Engineer: The target is the FDX-ACB domain of human mitochondrial phenylalanine--tRNA ligase: SKYPAVINDISFWLPSENYAENDFYDLVRTIGGDLVEKVDLIDKFVHPKTHKTSHCYRITYRHMERTLSQREVRHIHQALQEAAVQLLGVEGR

The starting antibody Fv, numbered sequentially along each chain, is: VH: QVQLVQSGAEVKKPGASVKVSCKAFGYIDTRYSIHWVRQAPGQGLEWVGWILLNTGSTRYAQKFQGRVTMTRDTSISTAYMELSRLRSDDTAVYYCARIDKKTLLGFASWGQGTMVTVSS VL: DIQMTQSPSSVSASVGDRVTIACQASQYIGTLLNWYQQRPGKAPQLLIYKASTLQSGVPSRFSGSGSGTDFTLTINSLQPEDFATYYCQQSLLVPRTFGGGTKLEIK

The two are predicted to dock like this:
């Protein structure tokens, strides 16, 4: 696409059980739809004392036919962060 | 198939508080988002807020901020909604509802509702 | 807050008719639009989520369509049990907001 990307990261602590990366990818596809070009897992971290695992995903927002506004991307990204907490049991970082 | 069962009807005077309970039965997974929605007689649906049963985290509609408190007791899979400084326009049926992963953020399960009547 | 405008507020129709109900969001919500049926004296029940996906157990005469800001619920071949009030609801942002409802009366 010739239109610019808007890149946003989302980090969270995983729940103690029942987390799958594909559940997050499915959630991003459902909420972001055609506004999401790709999602990359860019970091995994295990806290040395608590043993909690954190993931960081990079979401590239881009539309094939127009420039995305900062407001619409912010709204979609915020909705994704809230949905992950409510549906996947993650804790925002 | 989660069933939500709510506490019984309440009659309150203006200025009082009410606490409504919502107990979840059936398969309990680790994601316990319970939402509260109210409906005044003859009126539409109004979202009040949500609580996560596992962490106790909450979000409230701005209209209710400062008057509503949502809590939970994880040992009995129960969420609570307390509304303070009641006034006559708080008269409504209060529902609890649950989202799940399949329906995304749709309210897949609803409690039977609790009628709260605020009258002088 | 995202306002949801629902029309018509009421409709009378006969068994066998096709009924459509419109819902408009005040801003883009993608496909994060749900439809609920509420029969008199009962809690609402989820009919459709993600704009067009039927909830388990919902008869195929119900369908949803739309994306962005404009959405439609359609009931084909209306049945007597479809007498109820129907609500749309956006699930993109908090606070979750509902349309004003459409009361469907069977002639």
């Amino acid at each position: 696409s010739k239109y610019p990307a808007v890149i946003n990261d989302i980090s969270f602590w995983l729940p103690s059980e029942n987390y799958a990366e594909n559940d997050f990818y499915d959630l991003v596809r459902t909420i972001g739809g055609d506004l999401v070009e790709k999602v990359d897992l860019i970091d995994k971290f295990v806290h040395p004392k608590t043993h909690k695992t954190s993931h960081c995903y990079r979401i590239t927002y881009r539309h094939m036919e127009r420039t995305l506004s900062q407001r619409e991307v912010r709204h979609i990204h915020q909705a994704l962060q809230e949905a992950a907490v409510q549906l996947l049991g993650v804790e925002g970082r | 198939q989660v069933q939500l069962v709510q506490s019984g009807a309440e009659v309150k005077k203006p200025g009082a508080s009410v606490k409504v309970s919502c107990k979840a039965f059936g398969y309990i997974d680790t994601r316990y988002s319970i939402h509260w929605v109210r409906q005044a007689p003859g009126q539409g649906l109004e979202w009040v807020g949500w609580i996560l049963l596992n962490t106790g985290s909450t979000r409230y509609a701005q209209k209710f901020q400062g008057r509503v408190t949502m809590t939970r007791d994880t040992s009995i899979s129960t969420a609570y909604m307390e509304l303070s400084r009641l006034r006559s326009d708080d008269t409504a049926v209060y529902y609890c509802a649950r989202i799940d992963k399949k329906t995304l953020l749709g309210f897949a399960s609803w409690g039977q509702g609790t009628m709260v009547t605020v009258s002088s | 807050d995202i306002q949801m405008t629902q029309s018509p507020s009421s409709v009378s129709a006969s068994v066998g008719d096709r009924v459509t109900i419109a819902c408009q969001a005040s801003q883009y919500i993608g496909t994060l639009l749900n439809w609920y049926q509420q029969r008199p004296g009962k809690a609402p029940q989820l009919l459709i989520y993600k704009a067009s996906t039927l909830q388990s157990g919902v008869p195929s005469r119900f369908s949803g369509s739309g994306s962005g800001t404009d959405f439609t619920l359609t009931i084909n071949s209306l049945q007597p049990e479809d007498f109820a009030t129907y609500y749309c609801q956006q699930s993109l942002l908090v606070p979750r907001t509902f349309g004003g409802g459409t009361k469907l009366e069977i002639k």

Analyst: All structures and binding effects discussed here are model predictions, not experimental measurements.

Engineer: What does light G30Q + L92F do?

Analyst: It is predicted to boost binding and becomes the reference, the design that new mutants build on and are compared with. In CDR-L1, glycine makes no lasting contact, whereas glutamine hydrogen-bonds to the backbone of target T30. In CDR-L3, phenylalanine keeps leucine's contacts with target I76 and A79 and adds H75 on the same helix. Either replacement could account for the gain.

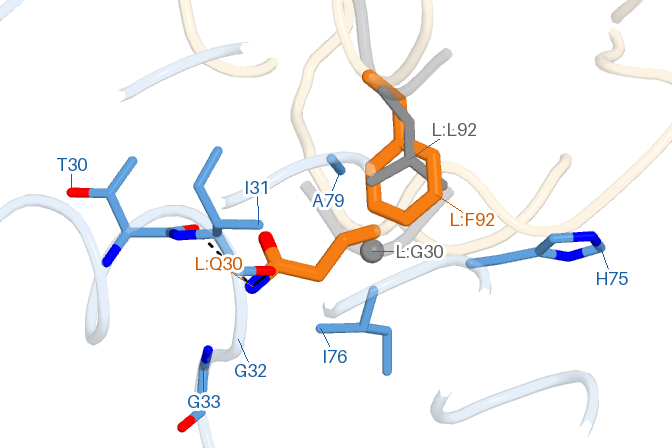
Light G30Q + L92F near target T30, H75, I76 and A79, with old side chains gray, new ones orange and target residues blue. Throughout, dashed lines are the polar contacts of just the one model drawn; the discussion ignores those that don't recur across predictions.

Engineer: And heavy L104F, in CDR-H3?

Analyst: The modelled interaction gets stronger, and this replacement is carried forward. Leucine rests against target T30 and L87, while phenylalanine also reaches L27 and I31. The larger ring probably covers this mostly hydrophobic patch between helices more fully.

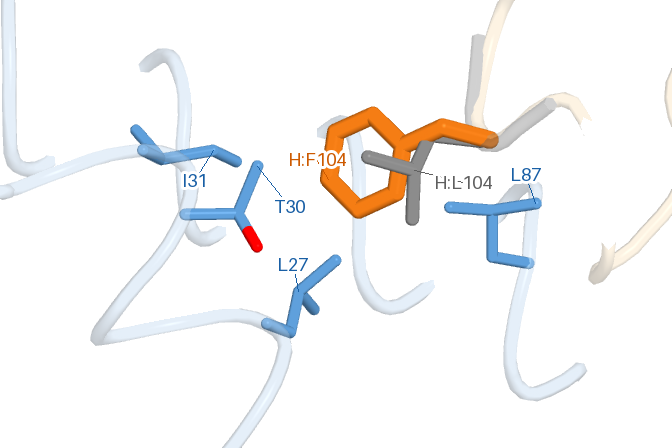
Heavy L104F with target L27, T30, I31 and L87.

Engineer: What about heavy F104L + light Q30L?

Analyst: Predicted binding is about the same, so the reference stays. Heavy L104 retains only target T30, while light L30 trades the backbone hydrogen bond for nonpolar contact with target I31 and I76. Packing gained at one position may offset packing lost at the other.

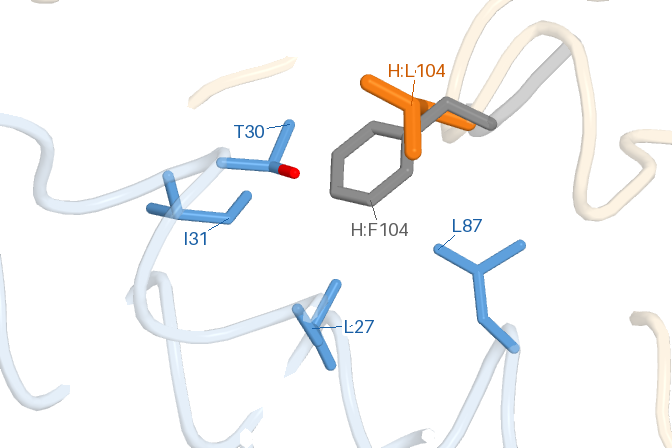
Heavy F104L with target L27, T30, I31 and L87.

Engineer: How does light Q30T + F92I fare?

Analyst: It is computed to be unfavorable and is dropped. Threonine loses the bond to the target T30 backbone and only grazes I31 and I76. Isoleucine keeps target H75 and A79 but loses I76. These shorter, beta-branched side chains may lack the reach, though their effects cannot be separated.

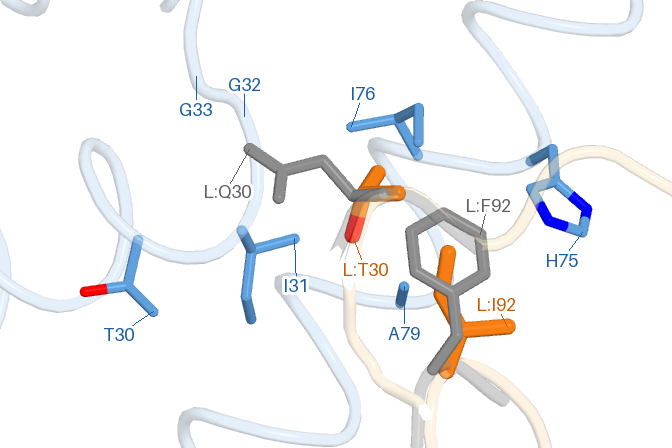
Light Q30T + F92I near target T30, I31, H75, I76 and A79.

Engineer: What happens with heavy S33A, in CDR-H1?

Analyst: The modelled interaction is essentially unchanged, as is the reference. Serine and alanine both lie against target Q86 and form a backbone-to-backbone hydrogen bond with it. That bond needs no hydroxyl, which may be why alanine serves equally well.

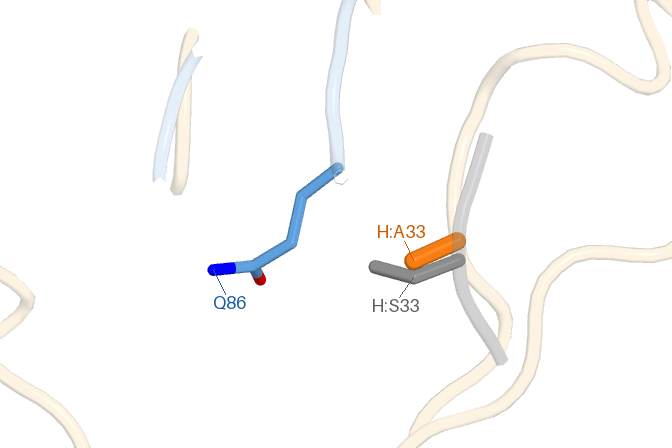
Heavy S33A beside target Q86.

Engineer: And heavy S57I, in CDR-H2?

Analyst: It is computed to be neutral and is not kept. Neither side chain makes sustained contact with the target, so the added hydrophobic bulk apparently has nothing to settle against.

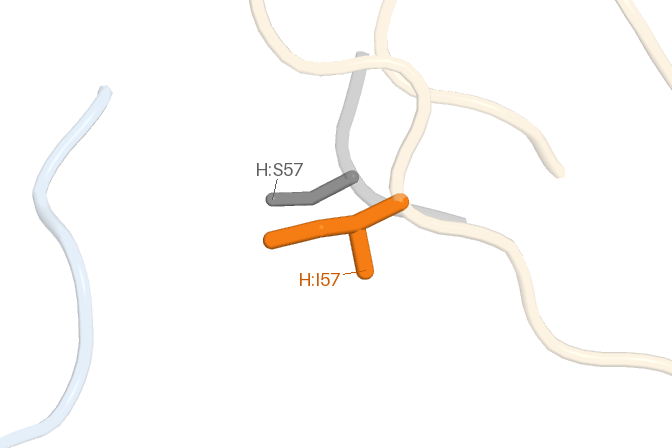
Heavy S57I, with no target residue close enough to be drawn.

Engineer: What does heavy I99Q do in CDR-H3?

Analyst: Predicted binding holds level, and isoleucine stays. Its packing against target Q86 and L87 gives way to a hydrogen bond from the new glutamine to target Q86. Amides pair readily, so this may be a roughly even trade between nonpolar and polar contact.

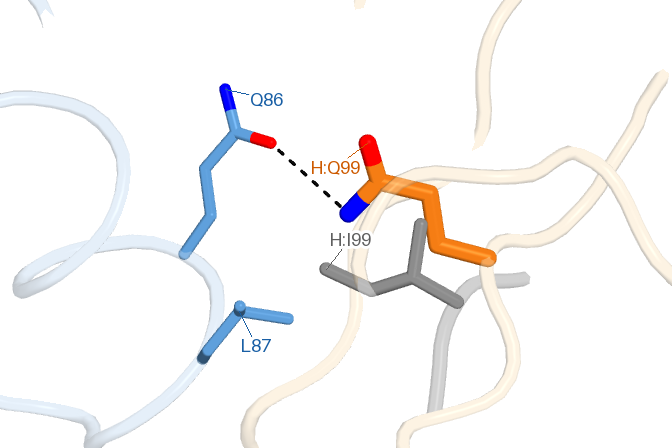
Heavy I99Q with target Q86 and L87.

Engineer: How about light Q30S + F92L?

Analyst: The modelled interaction gets slightly weaker, so the reference stands. Serine still hydrogen-bonds to the target backbone, at both T30 and I31, while leucine keeps target I76 and A79 but loses H75. Farther off, heavy R31 loses its contacts with target P15 and N18. The small cost cannot be assigned to either replacement.

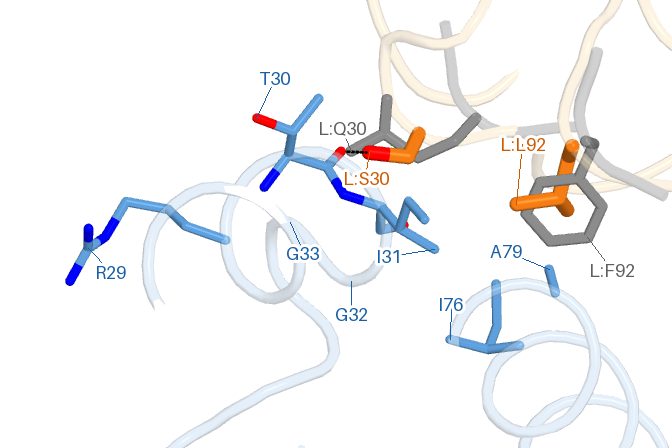
Light Q30S + F92L near target T30, I31, I76 and A79.

Engineer: What comes of heavy S33A + light V94S + light R96S?

Analyst: This mutant is computed to be favorable and becomes the reference. In CDR-L3, light S94 keeps valine's backbone hydrogen bond to target E82 and replaces its packing with another hydrogen bond; a hydroxyl is a natural partner for a carboxylate. Light S96 gives up arginine's bond to target Q86, while heavy L52 and L105 now lie against that residue. Heavy A33 keeps serine's contacts and is neutral alone, which points toward the light replacements without singling out either.

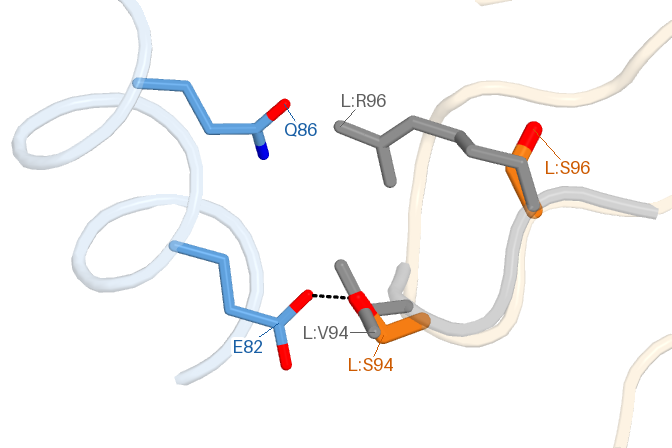
Light V94S + R96S with target E82 and Q86.

Engineer: And heavy N54W, in CDR-H2?

Analyst: It makes little difference to predicted binding and is not adopted. Asparagine hydrogen-bonds to the backbone of target G89, whereas tryptophan leans on the target loop residues P15 and G89. Heavy L52 also loses contact with target V85 and Q86, so gains and losses may cancel.

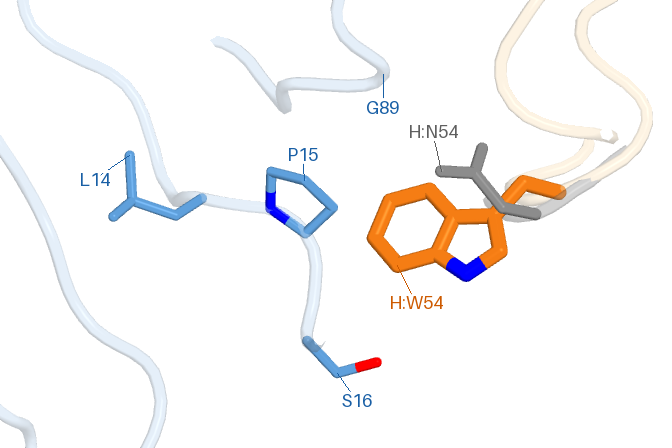
Heavy N54W near target P15 and G89.

Engineer: What about heavy H35L + light L93N?

Analyst: The pair is predicted to diminish binding slightly and is set aside. In CDR-H1, the leucine side chain cannot reproduce histidine's hydrogen bond to target Q86. In CDR-L3, asparagine merely brushes target H75 and E82, where leucine lies along H75, Q78 and A79. Either the lost bond or the lost helix packing could be responsible.

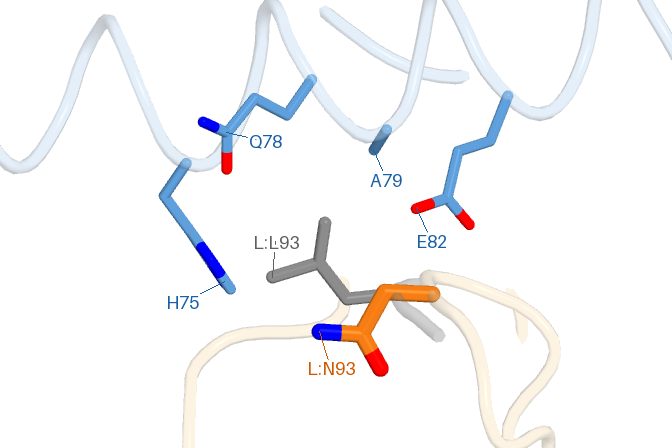
Light L93N with target H75, Q78, A79 and E82.

Engineer: What does light F92L do by itself?

Analyst: The modelled interaction stays about as strong, and phenylalanine is retained. In this reference the ring contacts target I76 and A79, while leucine contacts H75 and A79. Either hydrophobic side chain seems adequate here, which cautions against crediting the ring alone for the gain from light G30Q + L92F.

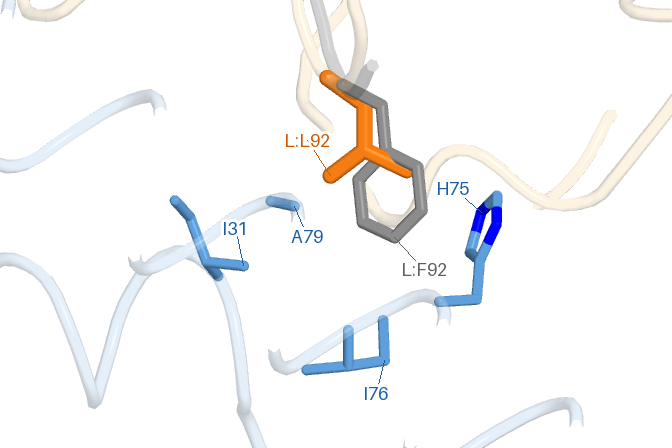
Light F92L with target I31, H75, I76 and A79.

Engineer: And heavy F104H?

Analyst: It is computed to be neutral, so the reference keeps phenylalanine. Histidine loses target L27 and I31, still rests on T30 and L87, and adds a hydrogen bond to T30. A polar ring may recover through that bond what it gives up in hydrophobic coverage.

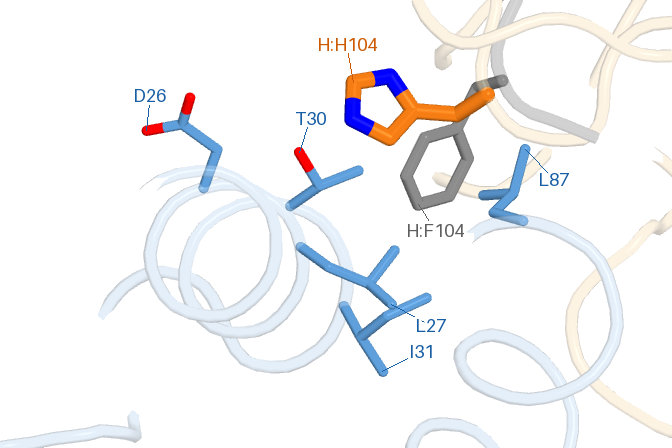
Heavy F104H with target L27, T30, I31 and L87.

Engineer: How does light L32T, in CDR-L1, turn out?

Analyst: It is predicted to boost binding slightly and joins the reference. Leucine only skims target T30, and threonine only skims I31, so direct contacts do not explain the gain. The effect may be indirect: light K50 now meets target T30 and light F92 meets target I31, although light Q30 loses its hydrogen bond to the target backbone.

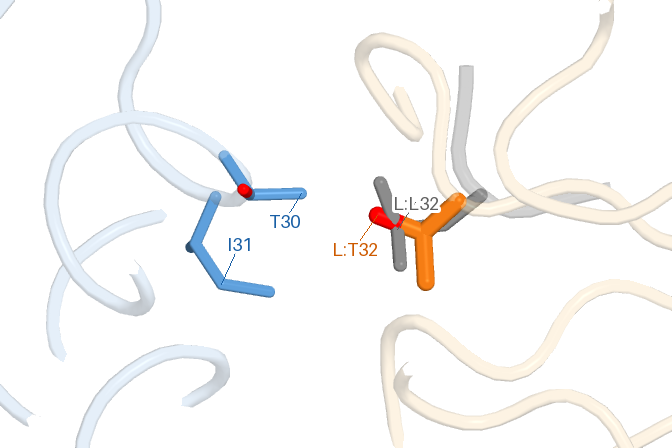
Light L32T near target T30 and I31.

Engineer: What about heavy H35Y + heavy L105N + light Q30T?

Analyst: The modelled interaction gets far weaker, and the mutant is discarded. Tyrosine preserves a hydrogen bond to target Q86. In CDR-H3, asparagine keeps leucine's contact with target L87 but loses Q86, and light T30 hardly reaches target I31, against which glutamine rests. Light Y28, K50 and F92 also lose packing. A polar amide beside hydrophobic target L87, or tyrosine's extra bulk, may be costly, but no single cause is isolated.

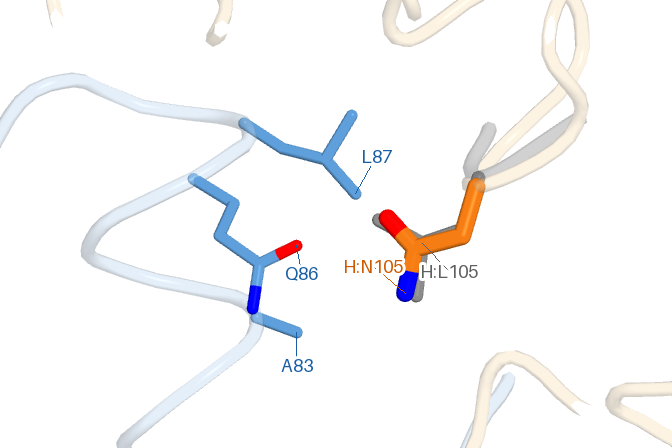
Heavy L105N with target A83, Q86 and L87.

Engineer: Which design is best overall?

Analyst: It is the one carrying heavy S33A + L104F and light G30Q + L32T + L92F + V94S + R96S. Its modelled interaction is far stronger than the starting design's, and its interface is predicted with confidence. The sequence is: VH: QVQLVQSGAEVKKPGASVKVSCKAFGYIDTRYAIHWVRQAPGQGLEWVGWILLNTGSTRYAQKFQGRVTMTRDTSISTAYMELSRLRSDDTAVYYCARIDKKTFLGFASWGQGTMVTVSS VL: DIQMTQSPSSVSASVGDRVTIACQASQYIQTTLNWYQQRPGKAPQLLIYKASTLQSGVPSRFSGSGSGTDFTLTINSLQPEDFATYYCQQSFLSPSTFGGGTKLEIK

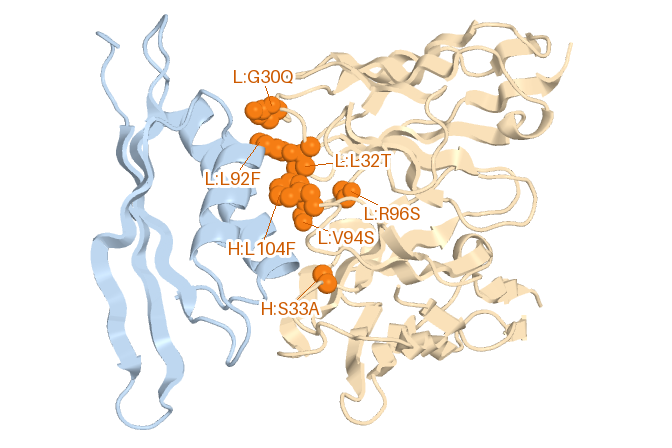
The whole final complex, with the target pale blue, the binder pale orange and side chains that differ from the start as orange spheres.

Engineer: So what does this target want from a binder?

Analyst: The predictions favor a ring at heavy 104: phenylalanine spanning target L27, T30, I31 and L87, or histidine with its hydrogen bond. Along the target helix bearing H75, I76 and A79, they favor phenylalanine or leucine at light 92 and leucine at light 93. Near target I31, the preferred design has glutamine at light 30 and, by a small margin, threonine at light 32.

Target E82 takes polar partners, a salt bridge from heavy R59 and hydrogen bonds from light S94, which is favored together with light S96. Target Q86 takes hydrogen bonds from heavy H35 and the heavy A33 backbone, with heavy W50, I99 and L105 packed around it, though glutamine is tolerated at heavy 99. Heavy R31 on the target loops and the salt bridge from heavy K101 to target D23 also feature, but no mutant probes them.

The combinations to avoid are those that shorten light 30 and 92 together, or that replace heavy H35 while putting asparagine in place of leucine at light 93 or heavy 105. Extra bulk at heavy 54 or 57 brings no predicted benefit.